User: What surface does this antibody Fv cover on its target, a Bacteroidota thioredoxin?
Target: MALELTDSNFKEEILDFEGISVVDFWAVWCGPCKMIGPIIQEIGEKYDQVKVGKLDVDNNPETAIEYGIRSIPTVLFLKNGEVVDRHVGTAPKTFFFEKVDSLLNS
Starting design: VH: EVKLLESGPGLVAPSESLSITCTISGFPFTEINVSWIRQPPGKGLEWLGVIFADGRKFFNSLFKSRLSITRDNSKSQVFLEMDSLQTDDTAMYYCAKLDENWVPDYWGQGTSVTVSS VL: EIVMTQSPKFMSTSIGDRVNITCKATQNVLALVTWYQQKPGQSPQALIFLASNRFTGVPARFTGSGSGTDFTLTINNVKSEDLADYFCLQAYDLPMTFGSGTKLEIK

In silico complex, binder last:
Amino acid sequence: MALELTDSNFKEEILDFEGISVVDFWAVWCGPCKMIGPIIQEIGEKYDQVKVGKLDVDNNPETAIEYGIRSIPTVLFLKNGEVVDRHVGTAPKTFFFEKVDSLLNS
Amino acid sequence: EVKLLESGPGLVAPSESLSITCTISGFPFTEINVSWIRQPPGKGLEWLGVIFADGRKFFNSLFKSRLSITRDNSKSQVFLEMDSLQTDDTAMYYCAKLDENWVPDYWGQGTSVTVSS
Amino acid sequence: EIVMTQSPKFMSTSIGDRVNITCKATQNVLALVTWYQQKPGQSPQALIFLASNRFTGVPARFTGSGSGTDFTLTINNVKSEDLADYFCLQAYDLPMTFGSGTKLEIK
């Protein structure tokens, strides 16, 4: 459900996408990141029109550096390839769902 | 060290409104997210809502129709307003800092509110 | 809303004992659970976040475990200062909800 994003596919999958994207920046060593993945997957399941992806910052450092990812988990929200919000840390799923609803209605 | 201090009316008559002020020091107010939680006598804790540093708000749906949370950056204060109080709104009211993982990590001492005629 | 049911409601123990306090959620909350200690006359203090991580300054004798629906706070080598109420909190979905609480007394 959540697309595996890499330094090589990020432009095609996210930057060139017209619509709302939600991107989960994570790493294997990051315990709190394990809480975000399932919630991001639920977003993809609830919203057919929203593209969801995840990016391992250890394997894809170029994208992480480009977007200024200084701590994880970080969730980026993009509209038409432009970052419109971000959240560092965990949060209840309603926090993420309400953010997506807001972006879809703007 | 972050400090939060609640100040409220103590006693409120039924059907009246409640106003509690949370004053924050020891942390950049422009970066603090503040949550309100209450504890009725002899009962557990109830989460009421949160106001983020950027002004976004989230409420417990059970209270949303009667509840307002606002902030004043110039005074380093957050305000809880609650309308139409009844006796079961009697509780200790707390403000707490919400960390990046939605954990209330630093709590005020609380202010007691009694709703009685 | 997600209900967090704690057990036992009341526990009396001796200094040096090992204590387990459980919290059961009505649905999967992943590991988005926090444990609190509330000593008599005080506001709550956070002990454990994300089910198993101690906050800075929390003694190592406090440990948390579990995921999904079943969570445990363990107090090893109980001390007199551990006399308190203990609460879990889930942050998986709004409203965030606290557990019913466990009162720990020391014999």

Model: It covers a largely nonpolar patch: helix residues P32, M35 and P38, the T90–P92 loop, and the helix carrying K93, T94 and F95. Binder residues are marked HC (heavy chain) or LC (light chain), numbered sequentially along each; unmarked residues are the target's. All structures and effects on binding are computed, not measured.

User: How does LC M96L fare against the starting design?

Model: About equally, by prediction. Both side chains only graze P92 from CDR-L3, which may explain the tolerance. The start remains the working design.

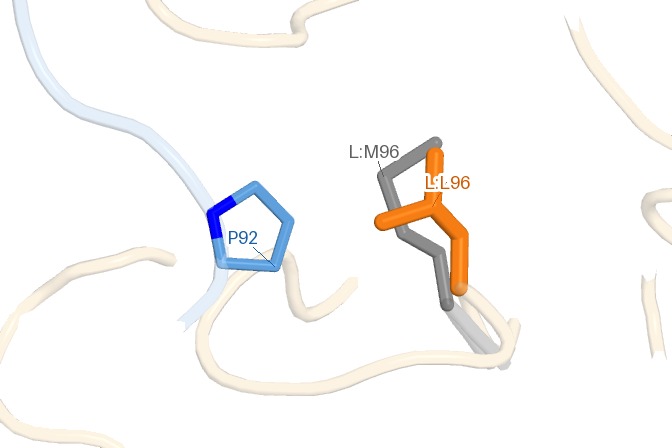
LC M96L near P92, with the old side chain gray, the new orange and the target blue. In every panel, a dashed line is a polar contact in that particular model; the description keeps to bonds found in a majority of the models.

User: With HC N101R+LC L30V, is binding tightened or loosened?

Model: Greatly loosened, the prediction says. HC N101 in CDR-H3 hydrogen-bonds to T90, whereas the longer arginine hardly reaches it. LC V30 keeps leucine's contacts with M35 and P38, so I suspect the arginine, though neither mutation is isolated.

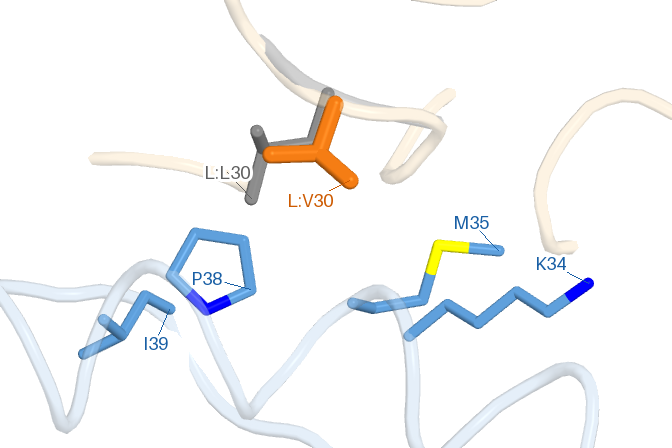
LC L30V beside K34, M35, P38 and I39.

User: Is HC D105E beneficial, detrimental or neutral?

Model: Strongly detrimental, as modelled, with no reliable binding pose. This CDR-H3 aspartate has no stable target contact, so contacts don't explain it.

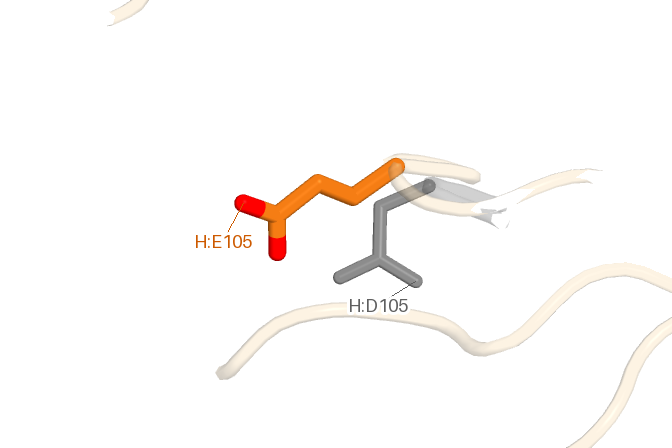
HC D105E, with no target residue close enough to draw.

User: How does LC L30I+Y92F compare with the working design?

Model: It is predicted to fare far worse and cannot be placed with confidence. LC Y92 in CDR-L3 lies against K93, shares a backbone hydrogen bond with it, and hydrogen-bonds to E42. Phenylalanine lacks the hydroxyl, while isoleucine changes the shape facing M35 and P38. Either could matter.

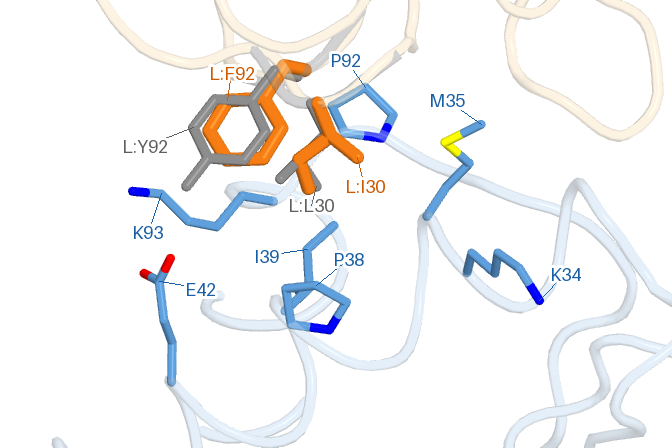
LC L30I+Y92F near M35, P38, E42 and K93.

User: Does HC E100L+LC L94K tighten or loosen binding?

Model: The model loosens it greatly, leaving the pose uncertain. HC E100 only skims H87–T90, but LC L94 rests on P92 and T94, its backbone hydrogen-bonded to T94. Lysine may bring unwelcome charge there, though the mutations are not separated.

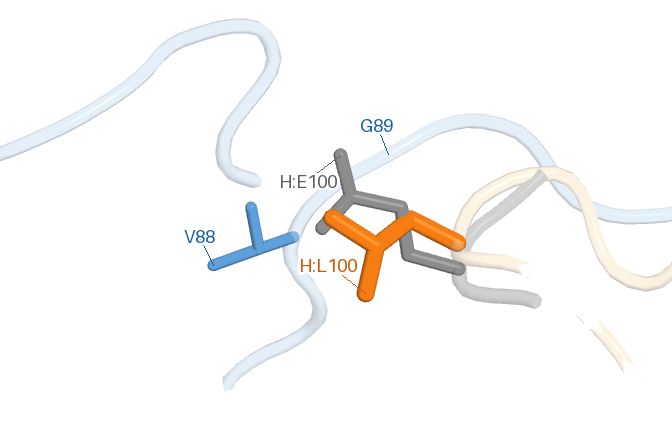
HC E100L near V88 and G89, laid onto the earlier design's pose.

User: Which label suits LC Y92F+L94M?

Model: Strongly detrimental in the prediction, again without a dependable pose. The hydroxyl facing E42 goes, and flexible methionine replaces the branched leucine on P92 and T94. Nonpolar replacements alone seem insufficient for this pair.

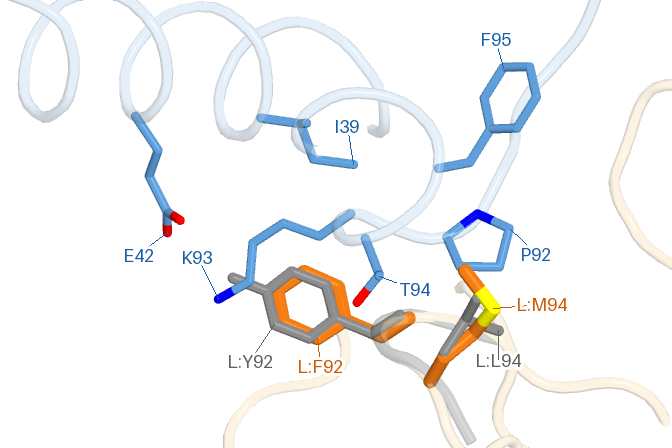
LC Y92F+L94M near E42, P92, K93 and T94.

User: How does LC L30F fare?

Model: Far worse, as computed, with no convincing placement. This CDR-L1 leucine sits against M35 and P38, where a rigid ring may be too bulky.

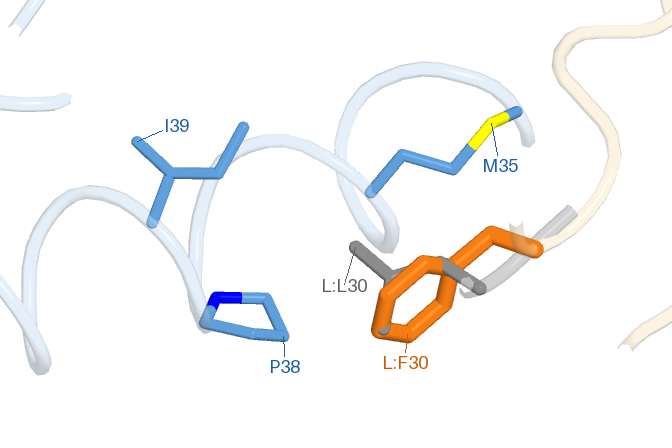
LC L30F beside M35, P38 and I39.

User: Is binding tighter or looser with HC W102F+LC Y92I?

Model: Much looser by prediction, and the pose is unresolved. HC W102 spreads over A91, P92 and F95, and phenylalanine offers less surface. Isoleucine also removes the ring against K93, so the cost cannot be assigned to either.

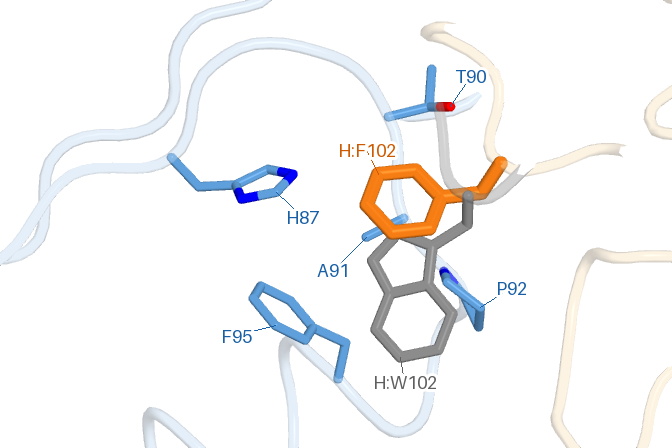
HC W102F near T90, A91, P92 and F95.

User: How would you label LC L50V+L94F?

Model: Detrimental, in the model. LC V50 in CDR-L2 still meets P32. LC F94 retains contact with P92 and T94 but loses the backbone hydrogen bond, and HC F58 trades F95 for T94. LC M96L loses that bond without a predicted cost, so altered packing seems the likelier cause.

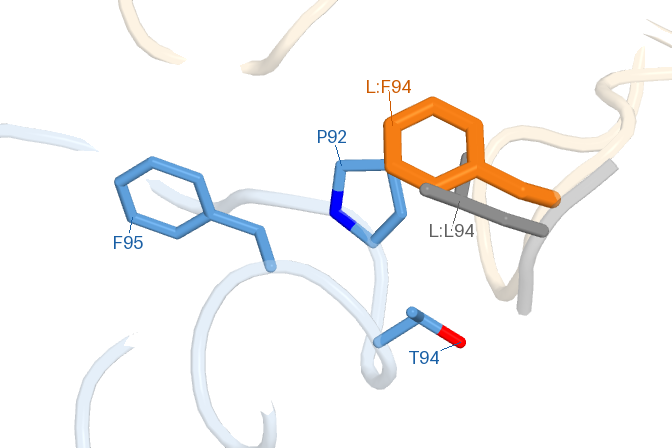
LC L94F beside P92, T94 and F95.

User: How does LC A91L compare?

Model: It is predicted to fare better and becomes the working design. Old and new side chains merely brush the target's A91 and P92. LC D93 gains a hydrogen bond to the T94 backbone, while the HC N101 backbone loses one to T90. Leucine may support CDR-L3 from within, but the contacts give no clear explanation.

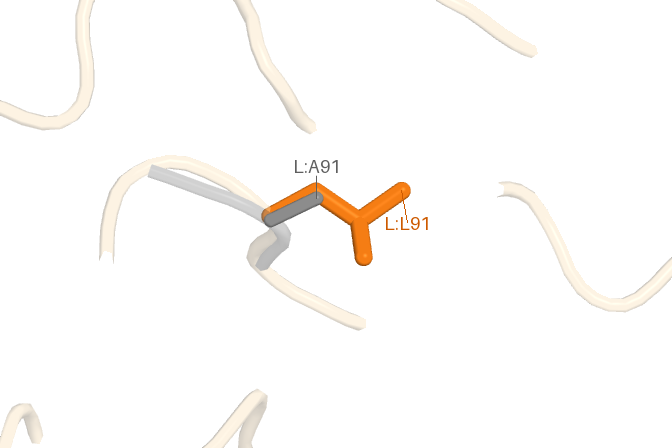
LC A91L, with no target residue close enough to draw.

User: Does LC L32Y+Y92I tighten or loosen binding?

Model: It greatly loosens predicted binding, and no trustworthy pose emerges. LC L32 in CDR-L1 nestles against M35 and T90, where tyrosine may not fit as well. Losing the LC Y92 ring and hydroxyl could equally be responsible.

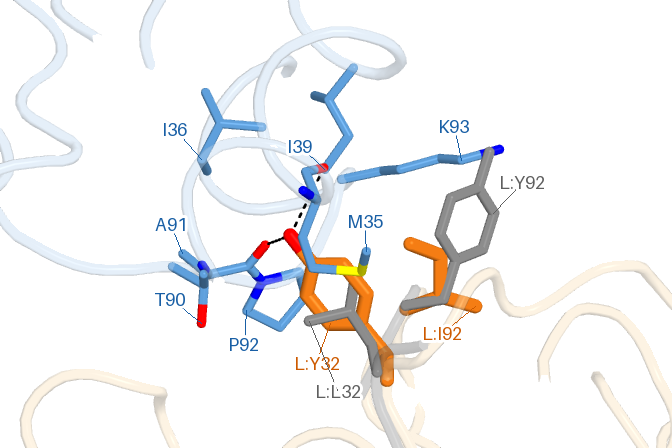
LC L32Y+Y92I near M35, I39, T90 and K93.

User: Is LC L32W+L50R beneficial, detrimental or neutral?

Model: Strongly detrimental, as predicted, despite added contacts. Tryptophan keeps M35 and T90, reaches A91 and hydrogen-bonds to the M35 backbone. Arginine keeps P32 and adds M35. Bulk or charge on this nonpolar patch may outweigh those gains.

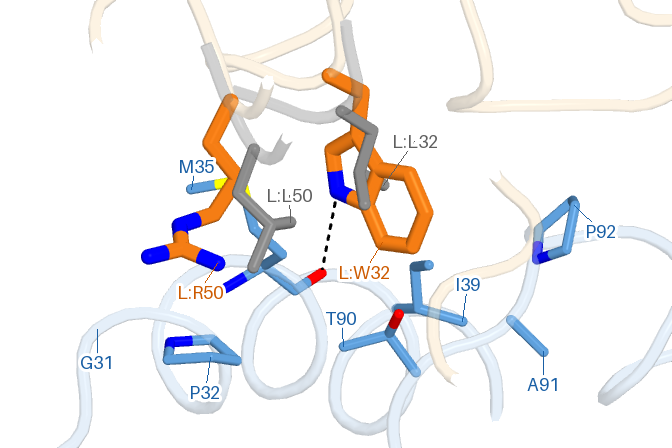
LC L32W+L50R near P32, M35, T90 and A91.

User: How does LC A31G+D93E fare?

Model: Better, by prediction, and both mutations join the working design. Glycine gives up most of alanine's contact with M35. The longer glutamate forms a salt bridge with K93, replacing aspartate's packing there and its hydrogen bonds to T94. LC L30 and LC Y92 now reach I39, and LC L50 reaches T90. Charge pairing or closer seating could each contribute.

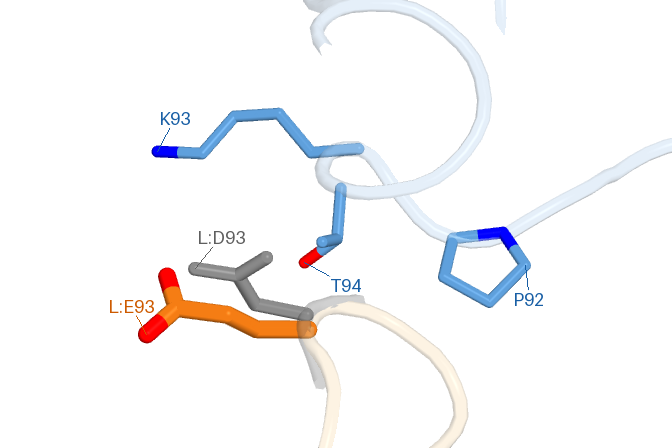
LC D93E beside P92, K93 and T94.

User: With HC R56L+E100R, is binding tightened or loosened?

Model: Tightened, the model suggests, so both carry forward. HC R56 in CDR-H2 forms a salt bridge with D85 but sits near the like-charged K99; leucine drops both and only grazes F95 and K99. HC R100 loses glutamate's backbone hydrogen bond to H87 and lightly touches S71 and H87–T90. Relieved repulsion is plausible, but neither mutation is isolated.

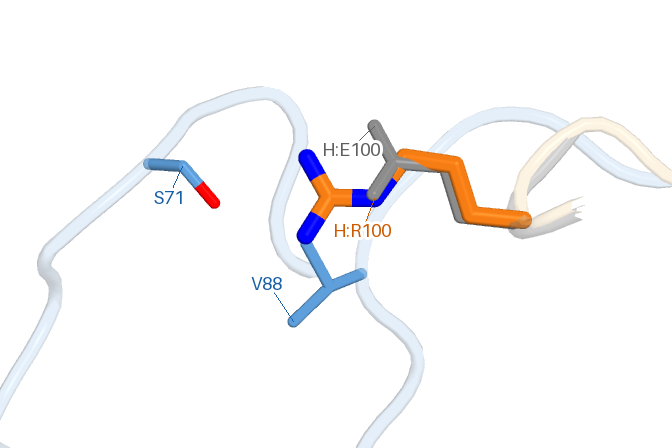
HC E100R near S71 and V88.

User: Which label fits LC L94H?

Model: Strongly detrimental, as computed, with no credible pose. Histidine puts a polar ring where leucine covers P92 and T94. Given the lysine, methionine and phenylalanine variants too, leucine's particular shape seems to matter.

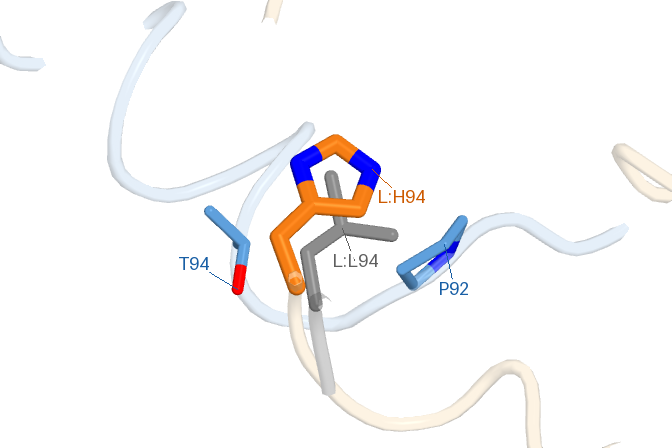
LC L94H beside P92 and T94.

User: Which design is best overall?

Model: The one carrying HC R56L+E100R and LC A31G+A91L+D93E. It is predicted to bind far better than the start, with a confidently modelled interface.
Final design: VH: EVKLLESGPGLVAPSESLSITCTISGFPFTEINVSWIRQPPGKGLEWLGVIFADGLKFFNSLFKSRLSITRDNSKSQVFLEMDSLQTDDTAMYYCAKLDRNWVPDYWGQGTSVTVSS VL: EIVMTQSPKFMSTSIGDRVNITCKATQNVLGLVTWYQQKPGQSPQALIFLASNRFTGVPARFTGSGSGTDFTLTINNVKSEDLADYFCLQLYELPMTFGSGTKLEIK

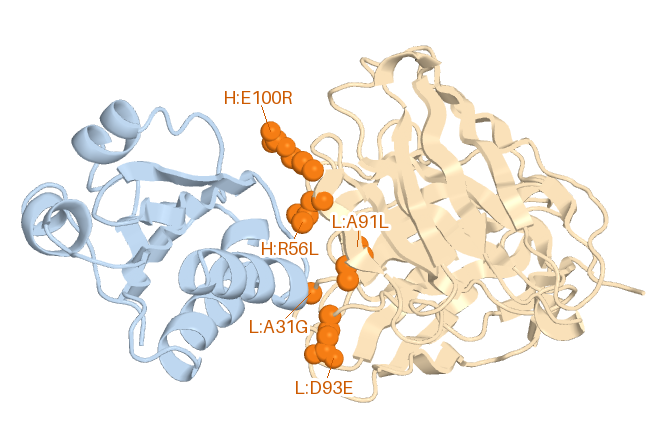
The final complex, with the target pale blue, the binder pale orange and changed side chains as orange spheres.

User: What does this target want from a binder?

Model: The predictions favor aromatics around F95: HC F52 and HC F58, which no step varies, and HC W102, which also covers A91 and P92. They favor leucines at LC 30, 32, 50 and 94, against P38 and I39, T90, P32, and P92 and T94 respectively. HC N101 supplies compact hydrogen bonding to T90, while K93 suits the LC Y92 ring and the LC E93 charge. At the margins, they favor LC L91 and, within paired mutations, LC G31, HC L56 and HC R100.

They disfavor aromatics or positive charge in place of those four leucines, and lengthening HC D105. Replacing HC N101, HC W102 or LC Y92 also looks risky, though that evidence comes only from paired mutations.